Designing a minibinder against a thiol:disulfide interchange protein

The target was a thiol:disulfide interchange protein from Novipirellula, or possibly one domain of it. Its site comprised an exposed strand, a neighbouring helix and a largely hydrophobic hollow. Everything said here about structures and binding outcomes came from computed predictions, not measurements.

Target sequence: MSHVDKLKTSIVLLLVIFACQFQSASAQDVQWTHSPEQAVQWANQSKRMIIVSVGASWCHYCKKMDRDVWRNPTVARAIASEYVPLKLTDDQHRNLIKSMQISGYPATLIFTPDRRLVARMDGYVAPEKVLQTMQTLRVSIPPAPQVSRRVNPRL

Starting binder, 64 residues: EELRKKFIVVEIMPLPGESEEETKKLLFSANADIPKKYKGKEAYEFLEREFERAKKKKTYKYLL

Here is the predicted structure of the unmutated complex.
Amino acid sequence: MSHVDKLKTSIVLLLVIFACQFQSASAQDVQWTHSPEQAVQWANQSKRMIIVSVGASWCHYCKKMDRDVWRNPTVARAIASEYVPLKLTDDQHRNLIKSMQISGYPATLIFTPDRRLVARMDGYVAPEKVLQTMQTLRVSIPPAPQVSRRVNPRL
Amino acid sequence: EELRKKFIVVEIMPLPGESEEETKKLLFSANADIPKKYKGKEAYEFLEREFERAKKKKTYKYLL
């Protein structure tokens, strides 16, 4: 194998590595939706739960959760694979937040794919506890009522 | 009581058709950090009281 062929192979390998770097960089943060209607539609179609971050721009502990939890790569990967992430803010979702009886920020809520509240955390929660809660609910939530095909014997 | 001031408790809501025992297991699992930090019956008695409090909240809340 000539030196030119080794250089050609090395250039191709570098290009593949470079492309992989772009993919990794794009998945560092939670990819929030800000539309409750889109979140509900997506969750129903994908059979995923909805994790909701509720906050306000003036909220100091909300910013701390953004840094510690929502920008945590492990949290972001777990959410991307298993949840629909919805962000609600005081200035854009005031009526919805009030209807959920949320009186302080931050708050973190988890809903089933059919929109039922299953978990609520009021106040700052460390990333480890958010992850533990997500894992606990993912494996334990009963499926929505289904009429059609049942092949999985896991039940 | 005093543990409620020290910890954020993950509230677990009862779901239709789910047993109380399953709801309690979810509550204890989501709050497993509490008995790890405070050994003994005090932490578990606290979580038992939180489970009983959650049972009194039987109203479902929906997103939208």

The target's strand ran from Val118 to Asp122, just after Arg115, Arg116 and Leu117. Its helix presented Lys129, Gln132, Thr136 and Ser140, with Ile141 just beyond, while Val40, Ile50, Leu96 and Phe111 lined the hollow. Each step mutated the current lead, the best binder up to that point.

In step 1, predicted binding after N31Y and I34V was sharply reduced. The binder's Asn31 had hydrogen-bonded to the target's Lys129, which Ile34 only grazed. The variant could not be placed reliably, leaving the cause unclear, and the starting design remained the lead.

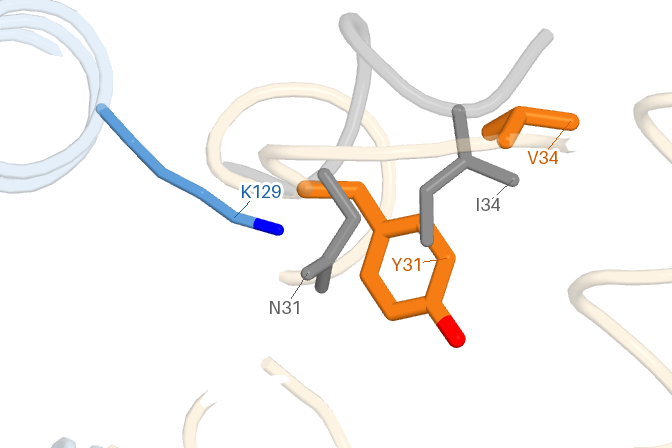
N31Y and I34V overlaid on the earlier pose near Lys129, with old side chains gray, new ones orange and target residues blue. In every panel, a dashed line is a polar contact in that particular model; the text counts only contacts that most of the models share.

The step 2 variant, S29R with Y62E, was predicted to bind less avidly than the current lead. Arg29 kept a backbone hydrogen bond to the target's Gln132 but lost serine's side-chain bonds to Gln132 and Thr136. Glu62 gave up tyrosine's contacts with the target's Arg115 and Arg116, despite its complementary charge. The pose shifted, the binder's Ile8 lost its contacts, and the pair was dropped.

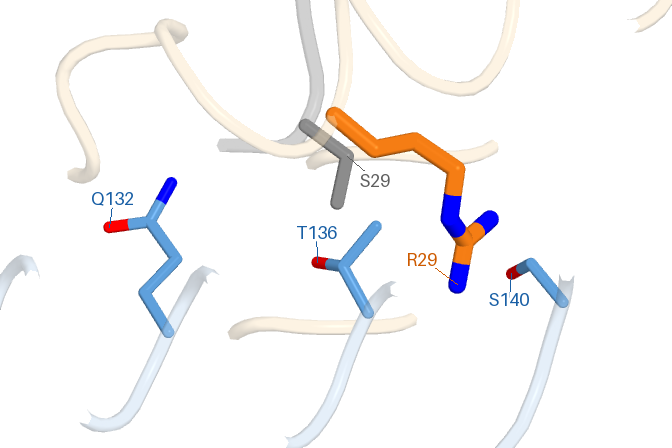
S29R beside the target's Gln132, Thr136 and Ser140.

With L26M and Y60P introduced in step 3, the binder was expected to be a tighter partner. Met26 kept leucine's contacts with the target's Thr136 and Ser140 and also reached Ile141, plausibly through its longer, flexible side chain. Pro60 met the target's Arg116, whereas tyrosine had made no lasting contact. Either could have helped, and both were carried forward.

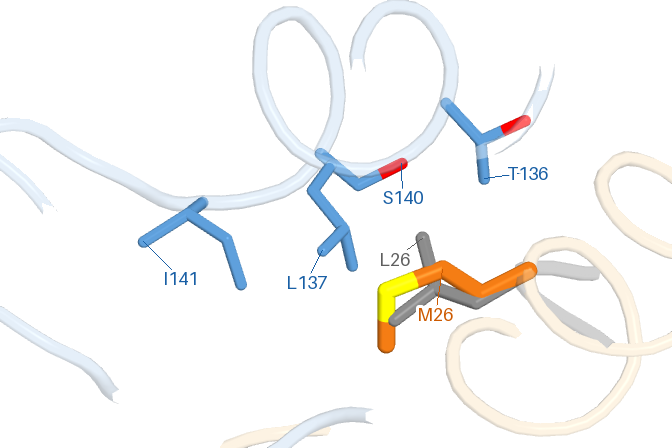
L26M beside the target's Thr136, Leu137, Ser140 and Ile141.

For step 4, P16L with M26H, the computed call was far worse. Pro16 had rested against the target's Arg116, and Met26 against the end of its helix. No dependable pose emerged, so a loosened loop and a poorly suited polar histidine were only possible explanations. Neither mutation was kept.

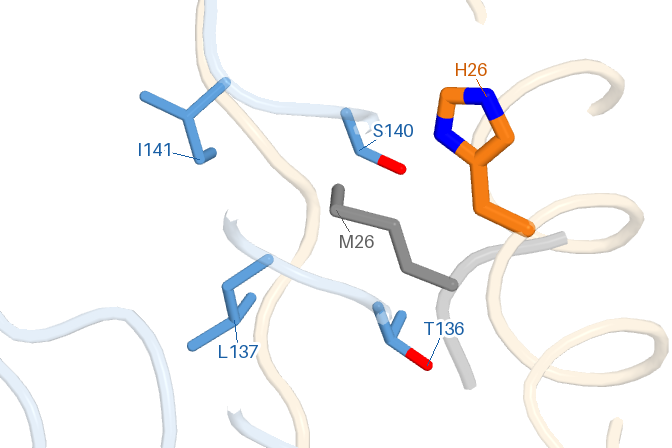
M26H overlaid on the earlier pose near the target's Thr136, Leu137, Ser140 and Ile141.

In step 5, modelled binding after M13Y alone improved. Like methionine, Tyr13 lay against the target's Leu117 and Val118 and paired its backbone with Val118. Elsewhere, the binder's Ala30 gained a backbone hydrogen bond to Thr136, while Ser29 lost a bond to Gln132. The ring may have covered the strand better, though its unchanged partners did not establish that. This became the current lead.

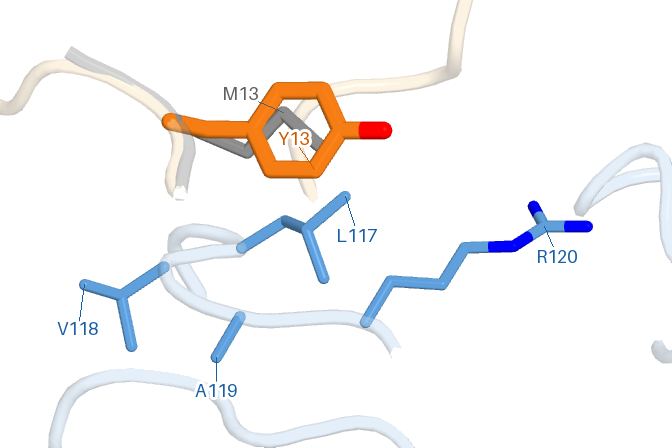
M13Y beside the target's strand, from Leu117 to Arg120.

The step 6 variant, E18I with L27F, was expected to bind more avidly than the current lead. Glu18 had made no persistent contact, whereas isoleucine brushed the target's Ser140 and Ile141, a reasonable setting for a nonpolar side chain. Position 27 stayed off the target with either residue. These light contacts explained little, but both mutations were retained.

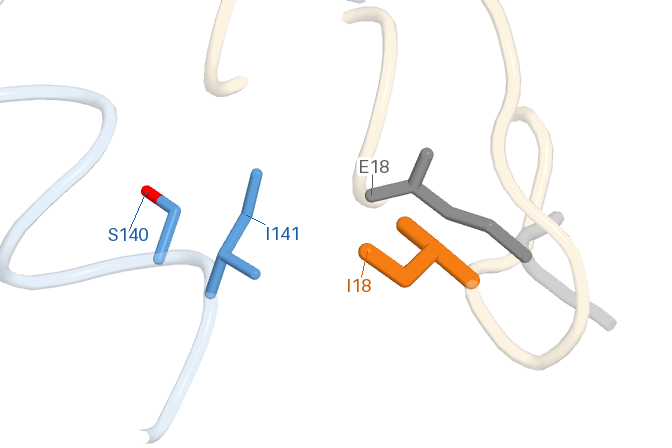
E18I near the target's Ser140 and Ile141.

With V9Y and I12A in step 7, the binder was predicted to be a much looser partner. Ala12 lost isoleucine's packing against the target's Ala119, and the bulky Tyr9 only skimmed Arg120, Met121 and Lys129. The binder's Ile8 also lost its hold on Asp122, Val125 and Lys129, suggesting that this stretch had been displaced. The lead stayed unchanged.

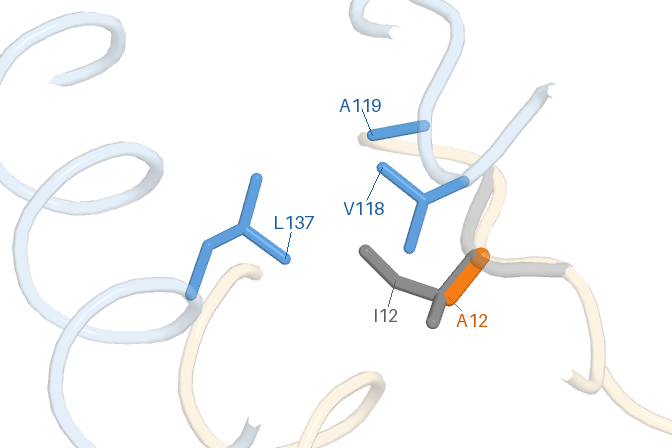
I12A near the target's Val118, Ala119 and Leu137.

For step 8, Y38N with A54V, the predicted call was better. Neither position touched the target consistently, before or after. The binder's Glu11 gained packing against Arg120, its Lys61 no longer sat near the like-charged Arg116, and its Ile12 lost contact with Ala119. An indirect effect through the binder's fold was possible, but unproven. Both mutations joined the current lead.

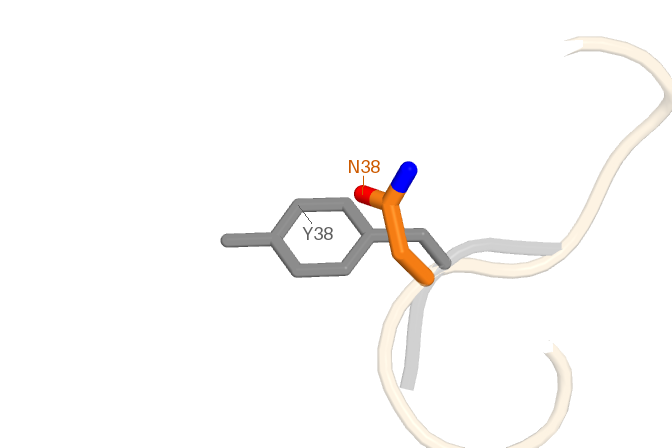
Y38N, with no target residue close enough to be drawn.

In step 9, computed binding after Y13A and L63A was reduced. Ala13 kept the backbone pairing with the target's Val118 but lost Leu117. Leu63 had sat among the target's Val40, Ile50, Leu96 and Phe111 and hydrogen-bonded to Arg115; alanine touched only Met100 and Phe111. The binder's Leu64 moved toward Ile50 and Phe111, apparently without making up for the lost hydrophobic bulk. The pair was discarded.

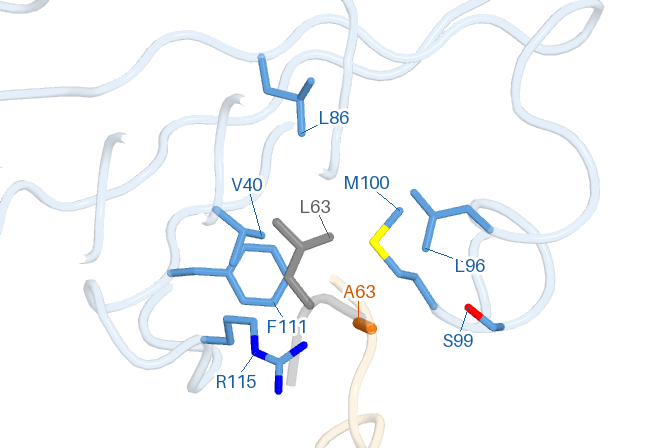
L63A among target residues including Val40, Leu96, Met100 and Phe111.

The step 10 variant, I18M with L64M, was predicted to bind about as well as the current lead. Met18 only grazed the target's Ile141, against which isoleucine now packed. Met64 preserved leucine's contacts with Pro36, Glu37, Leu96 and Arg115 and added Val40. These hydrophobic swaps were either tolerated or offset each other, and neither was adopted.

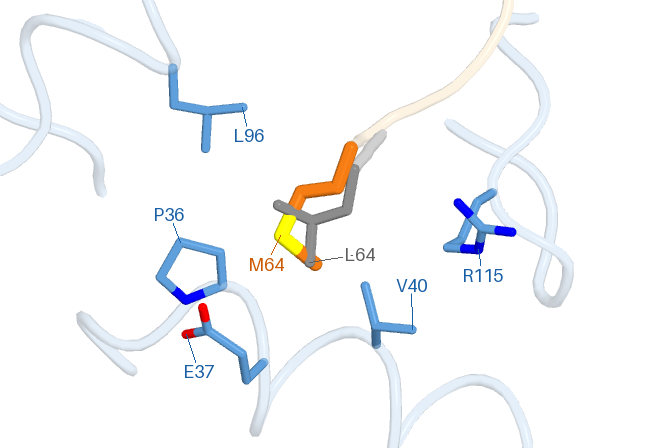
L64M beside the target's Pro36, Glu37, Val40, Leu96 and Arg115.

With V9Y and D33N in step 11, the binder was expected to be a far looser partner. Neutral Asn33 replaced aspartate's salt bridge to the target's Lys129 with a hydrogen bond. Tyr9 again made only glancing contacts, and the binder's Ile8 again came away. That repetition cast suspicion on V9Y, although the missing charge could also have mattered. Both were rejected.

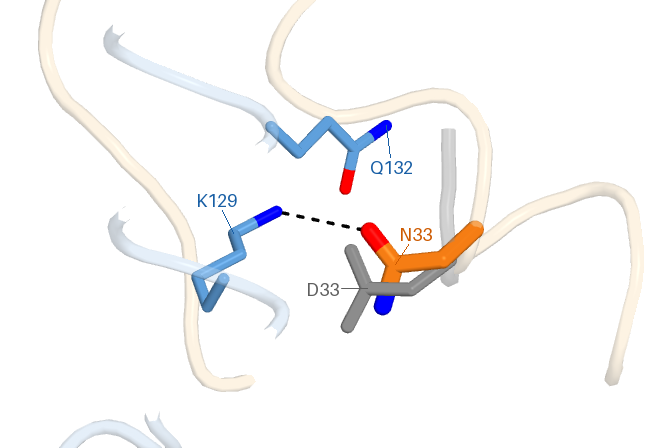
D33N beside the target's Lys129 and Gln132.

For step 12, P16F with P60A, the modelled call was worse. Phe16 scarcely reached the target's Arg116, where proline had packed. Pro60, which in the current lead lay against Met100 and Gln101, gave way to an alanine without stable contacts, and the binder's Tyr62 lost its hydrogen bond to Arg116. The prolines may have held their loops in shape, and both stayed.

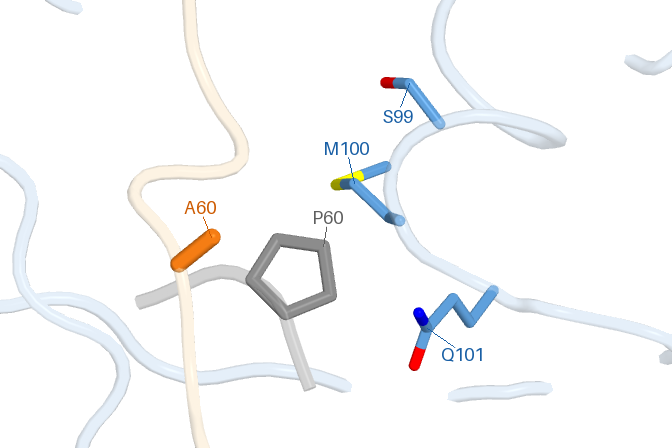
P60A near the target's Ser99, Met100 and Gln101.

In step 13, predicted binding after Y62K was essentially unchanged. Lys62 still lay along the target's Arg115 and Arg116, though it lost the hydrogen bond to Arg116 and brought positive charge near Arg115. This suggested that packing, which lysine's long hydrocarbon stem could supply, mattered more here than that bond. Tyr62 was kept.

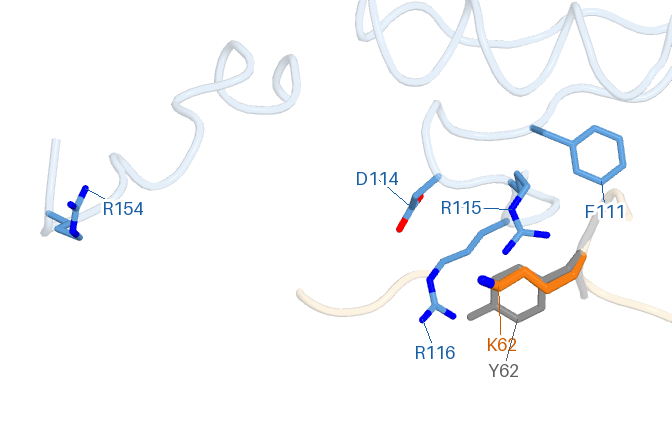
Y62K near target residues including Asp114, Arg115 and Arg116.

The step 14 variant, N31D with P60S, was predicted to bind much less avidly than the current lead. By then Asn31 only brushed the target's Lys129, while Pro60 contacted Met100 and Gln101. An aspartate near a lysine might have seemed attractive, but the variant had no trustworthy pose from which to judge either mutation. It was set aside.

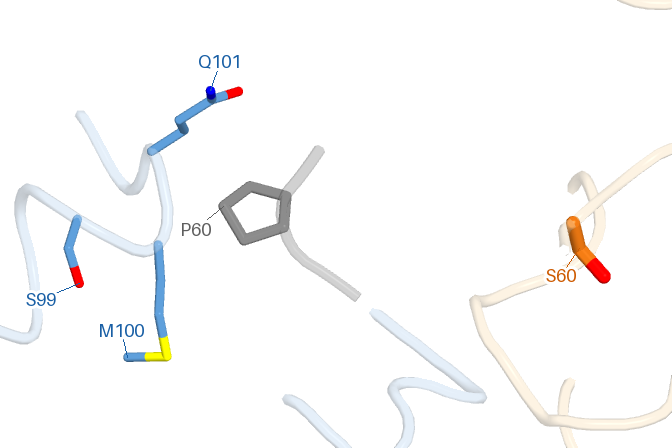
P60S overlaid on the earlier pose near the target's Ser99, Met100 and Gln101.

With I18V and A30Q in step 15, the binder was expected to be a looser partner. Val18 touched the target's Pro142 instead of Ile141. Gln30 kept alanine's contact with Thr136 and added a hydrogen bond to Thr133, but the binder's Met26 lost Thr136, and Ser29 lost bonds to Gln132 and Thr136. The larger glutamine may have wedged the helices apart. The lead was retained.

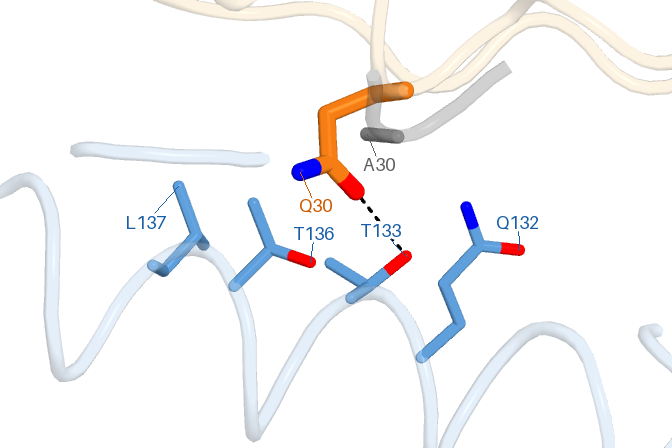
A30Q beside the target's Gln132, Thr133, Thr136 and Leu137.

For step 16, Y13E with L15F, the computed call was worse. Glu13 preserved tyrosine's contacts but placed a charge against the target's nonpolar Leu117 and Val118. Phe15 kept Thr112, Arg116 and Val118 but lost leucine's contact with Ile141, perhaps because a flat ring fitted less well. Either could have been responsible, and neither was kept.

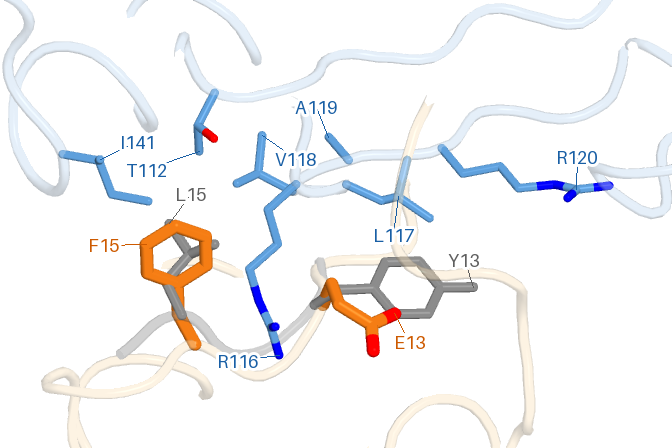
L15F and Y13E near target residues including Thr112, Arg116, Leu117, Val118 and Ile141.

In step 17, modelled binding after T59F and Y62I stayed about the same. Phe59 settled against the target's Met100, Gln101 and Leu117, which threonine had only grazed, but the binder's Pro60 lost Met100 and Gln101, so the contacts were largely traded. Ile62, like lysine earlier, lay against Arg115 and Arg116 without tyrosine's hydrogen bond. The lead did not change.

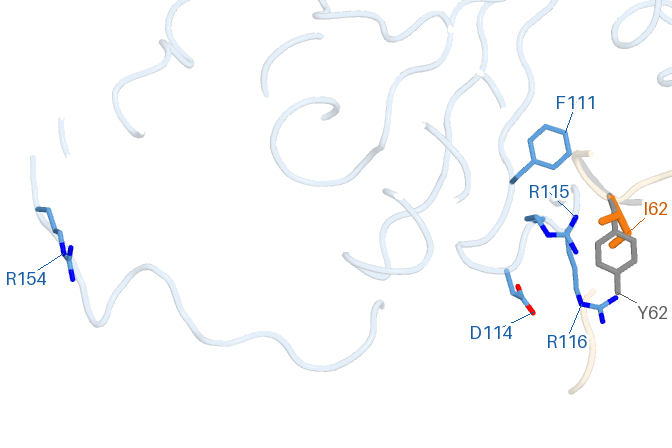
Y62I near target residues including Asp114, Arg115 and Arg116.

The step 18 variant, I8N with D33P, was expected to bind far less avidly than the current lead. In a different pose, Asn8 hydrogen-bonded to the backbone of the target's Tyr124 and Ala126, giving up isoleucine's packing against Asp122 and Val125. Pro33 lost the salt bridge to Lys129 and may also have distorted the binder's helix. Both were dropped.

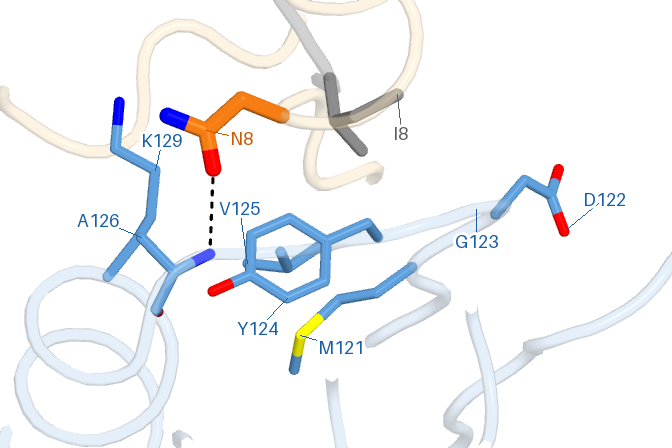
I8N near target residues including Asp122, Tyr124, Val125, Ala126 and Lys129.

With P16K and L64T in step 19, the binder was predicted to be a much looser partner. Pro16 had contacted the target's Arg116, and Leu64 its Pro36, Glu37 and Leu96. The variant's placement was too uncertain to interpret, although repulsion between lysine and arginine or lost hydrophobic surface were plausible causes. Neither mutation was adopted.

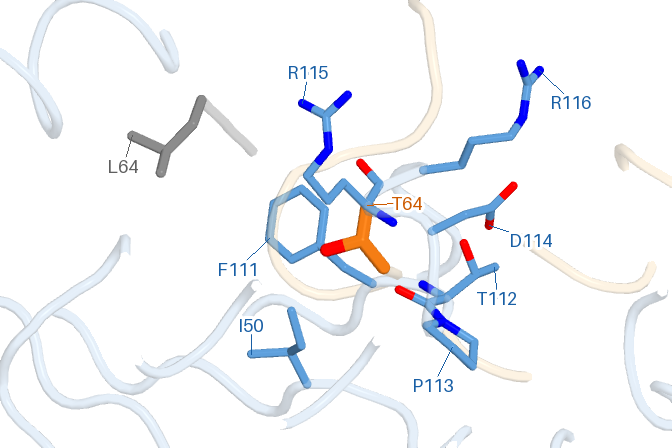
L64T overlaid on the earlier pose near target residues including Ile50, Phe111 and Arg115.

The best design overall was the lead from step 8, carrying M13Y, E18I, L26M, L27F, Y38N, A54V and Y60P. It was predicted to bind far better than the start, with a confidently modelled interface.

Final binder: EELRKKFIVVEIYPLPGISEEETKKMFFSANADIPKKNKGKEAYEFLEREFERVKKKKTPKYLL

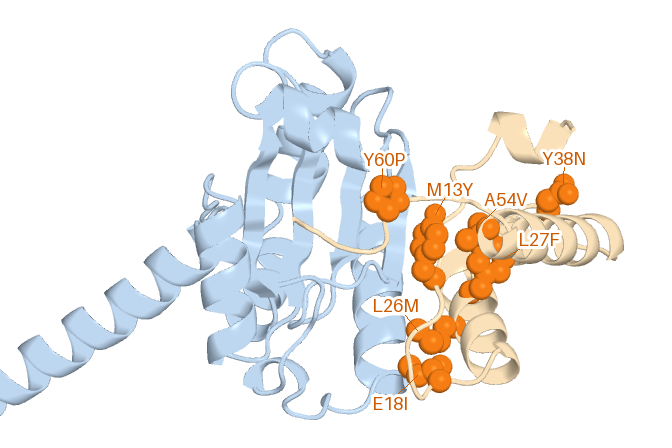
The whole final complex, with the target pale blue, the binder pale orange and side chains that differ from the start as orange spheres.

The predictions favored a binder that paired its backbone with the target's Arg120, Val118, Leu117 and Arg115, through binder positions 11, 13, 61 and 63, and added mostly nonpolar packing. Tyr13 over Leu117 and Val118 was the only gain isolated to one mutation; other preferences were largely inferred from pairs. These included the binder's Ile8 against Val125, Leu15 against Val118, Ile18 and Met26 near Ile141, Leu63 in the hydrophobic hollow, and leucine or methionine at 64.

Along the target's helix, the models favored small binder residues, Ser29 and Ala30, with the negative Asp33 facing Lys129. They also favored prolines at binder positions 16 and 60. Position 62 accepted tyrosine, lysine or isoleucine, all of which lay against the target's Arg115 and Arg116.

The changes to avoid, on these predictions, were tyrosine at binder position 9, replacing Asn31 or either proline, enlarging 29 or 30, removing the charge at 33, and putting small or strongly polar side chains in place of the hydrophobic anchors. New hydrogen bonds did not rescue variants that lost established packing.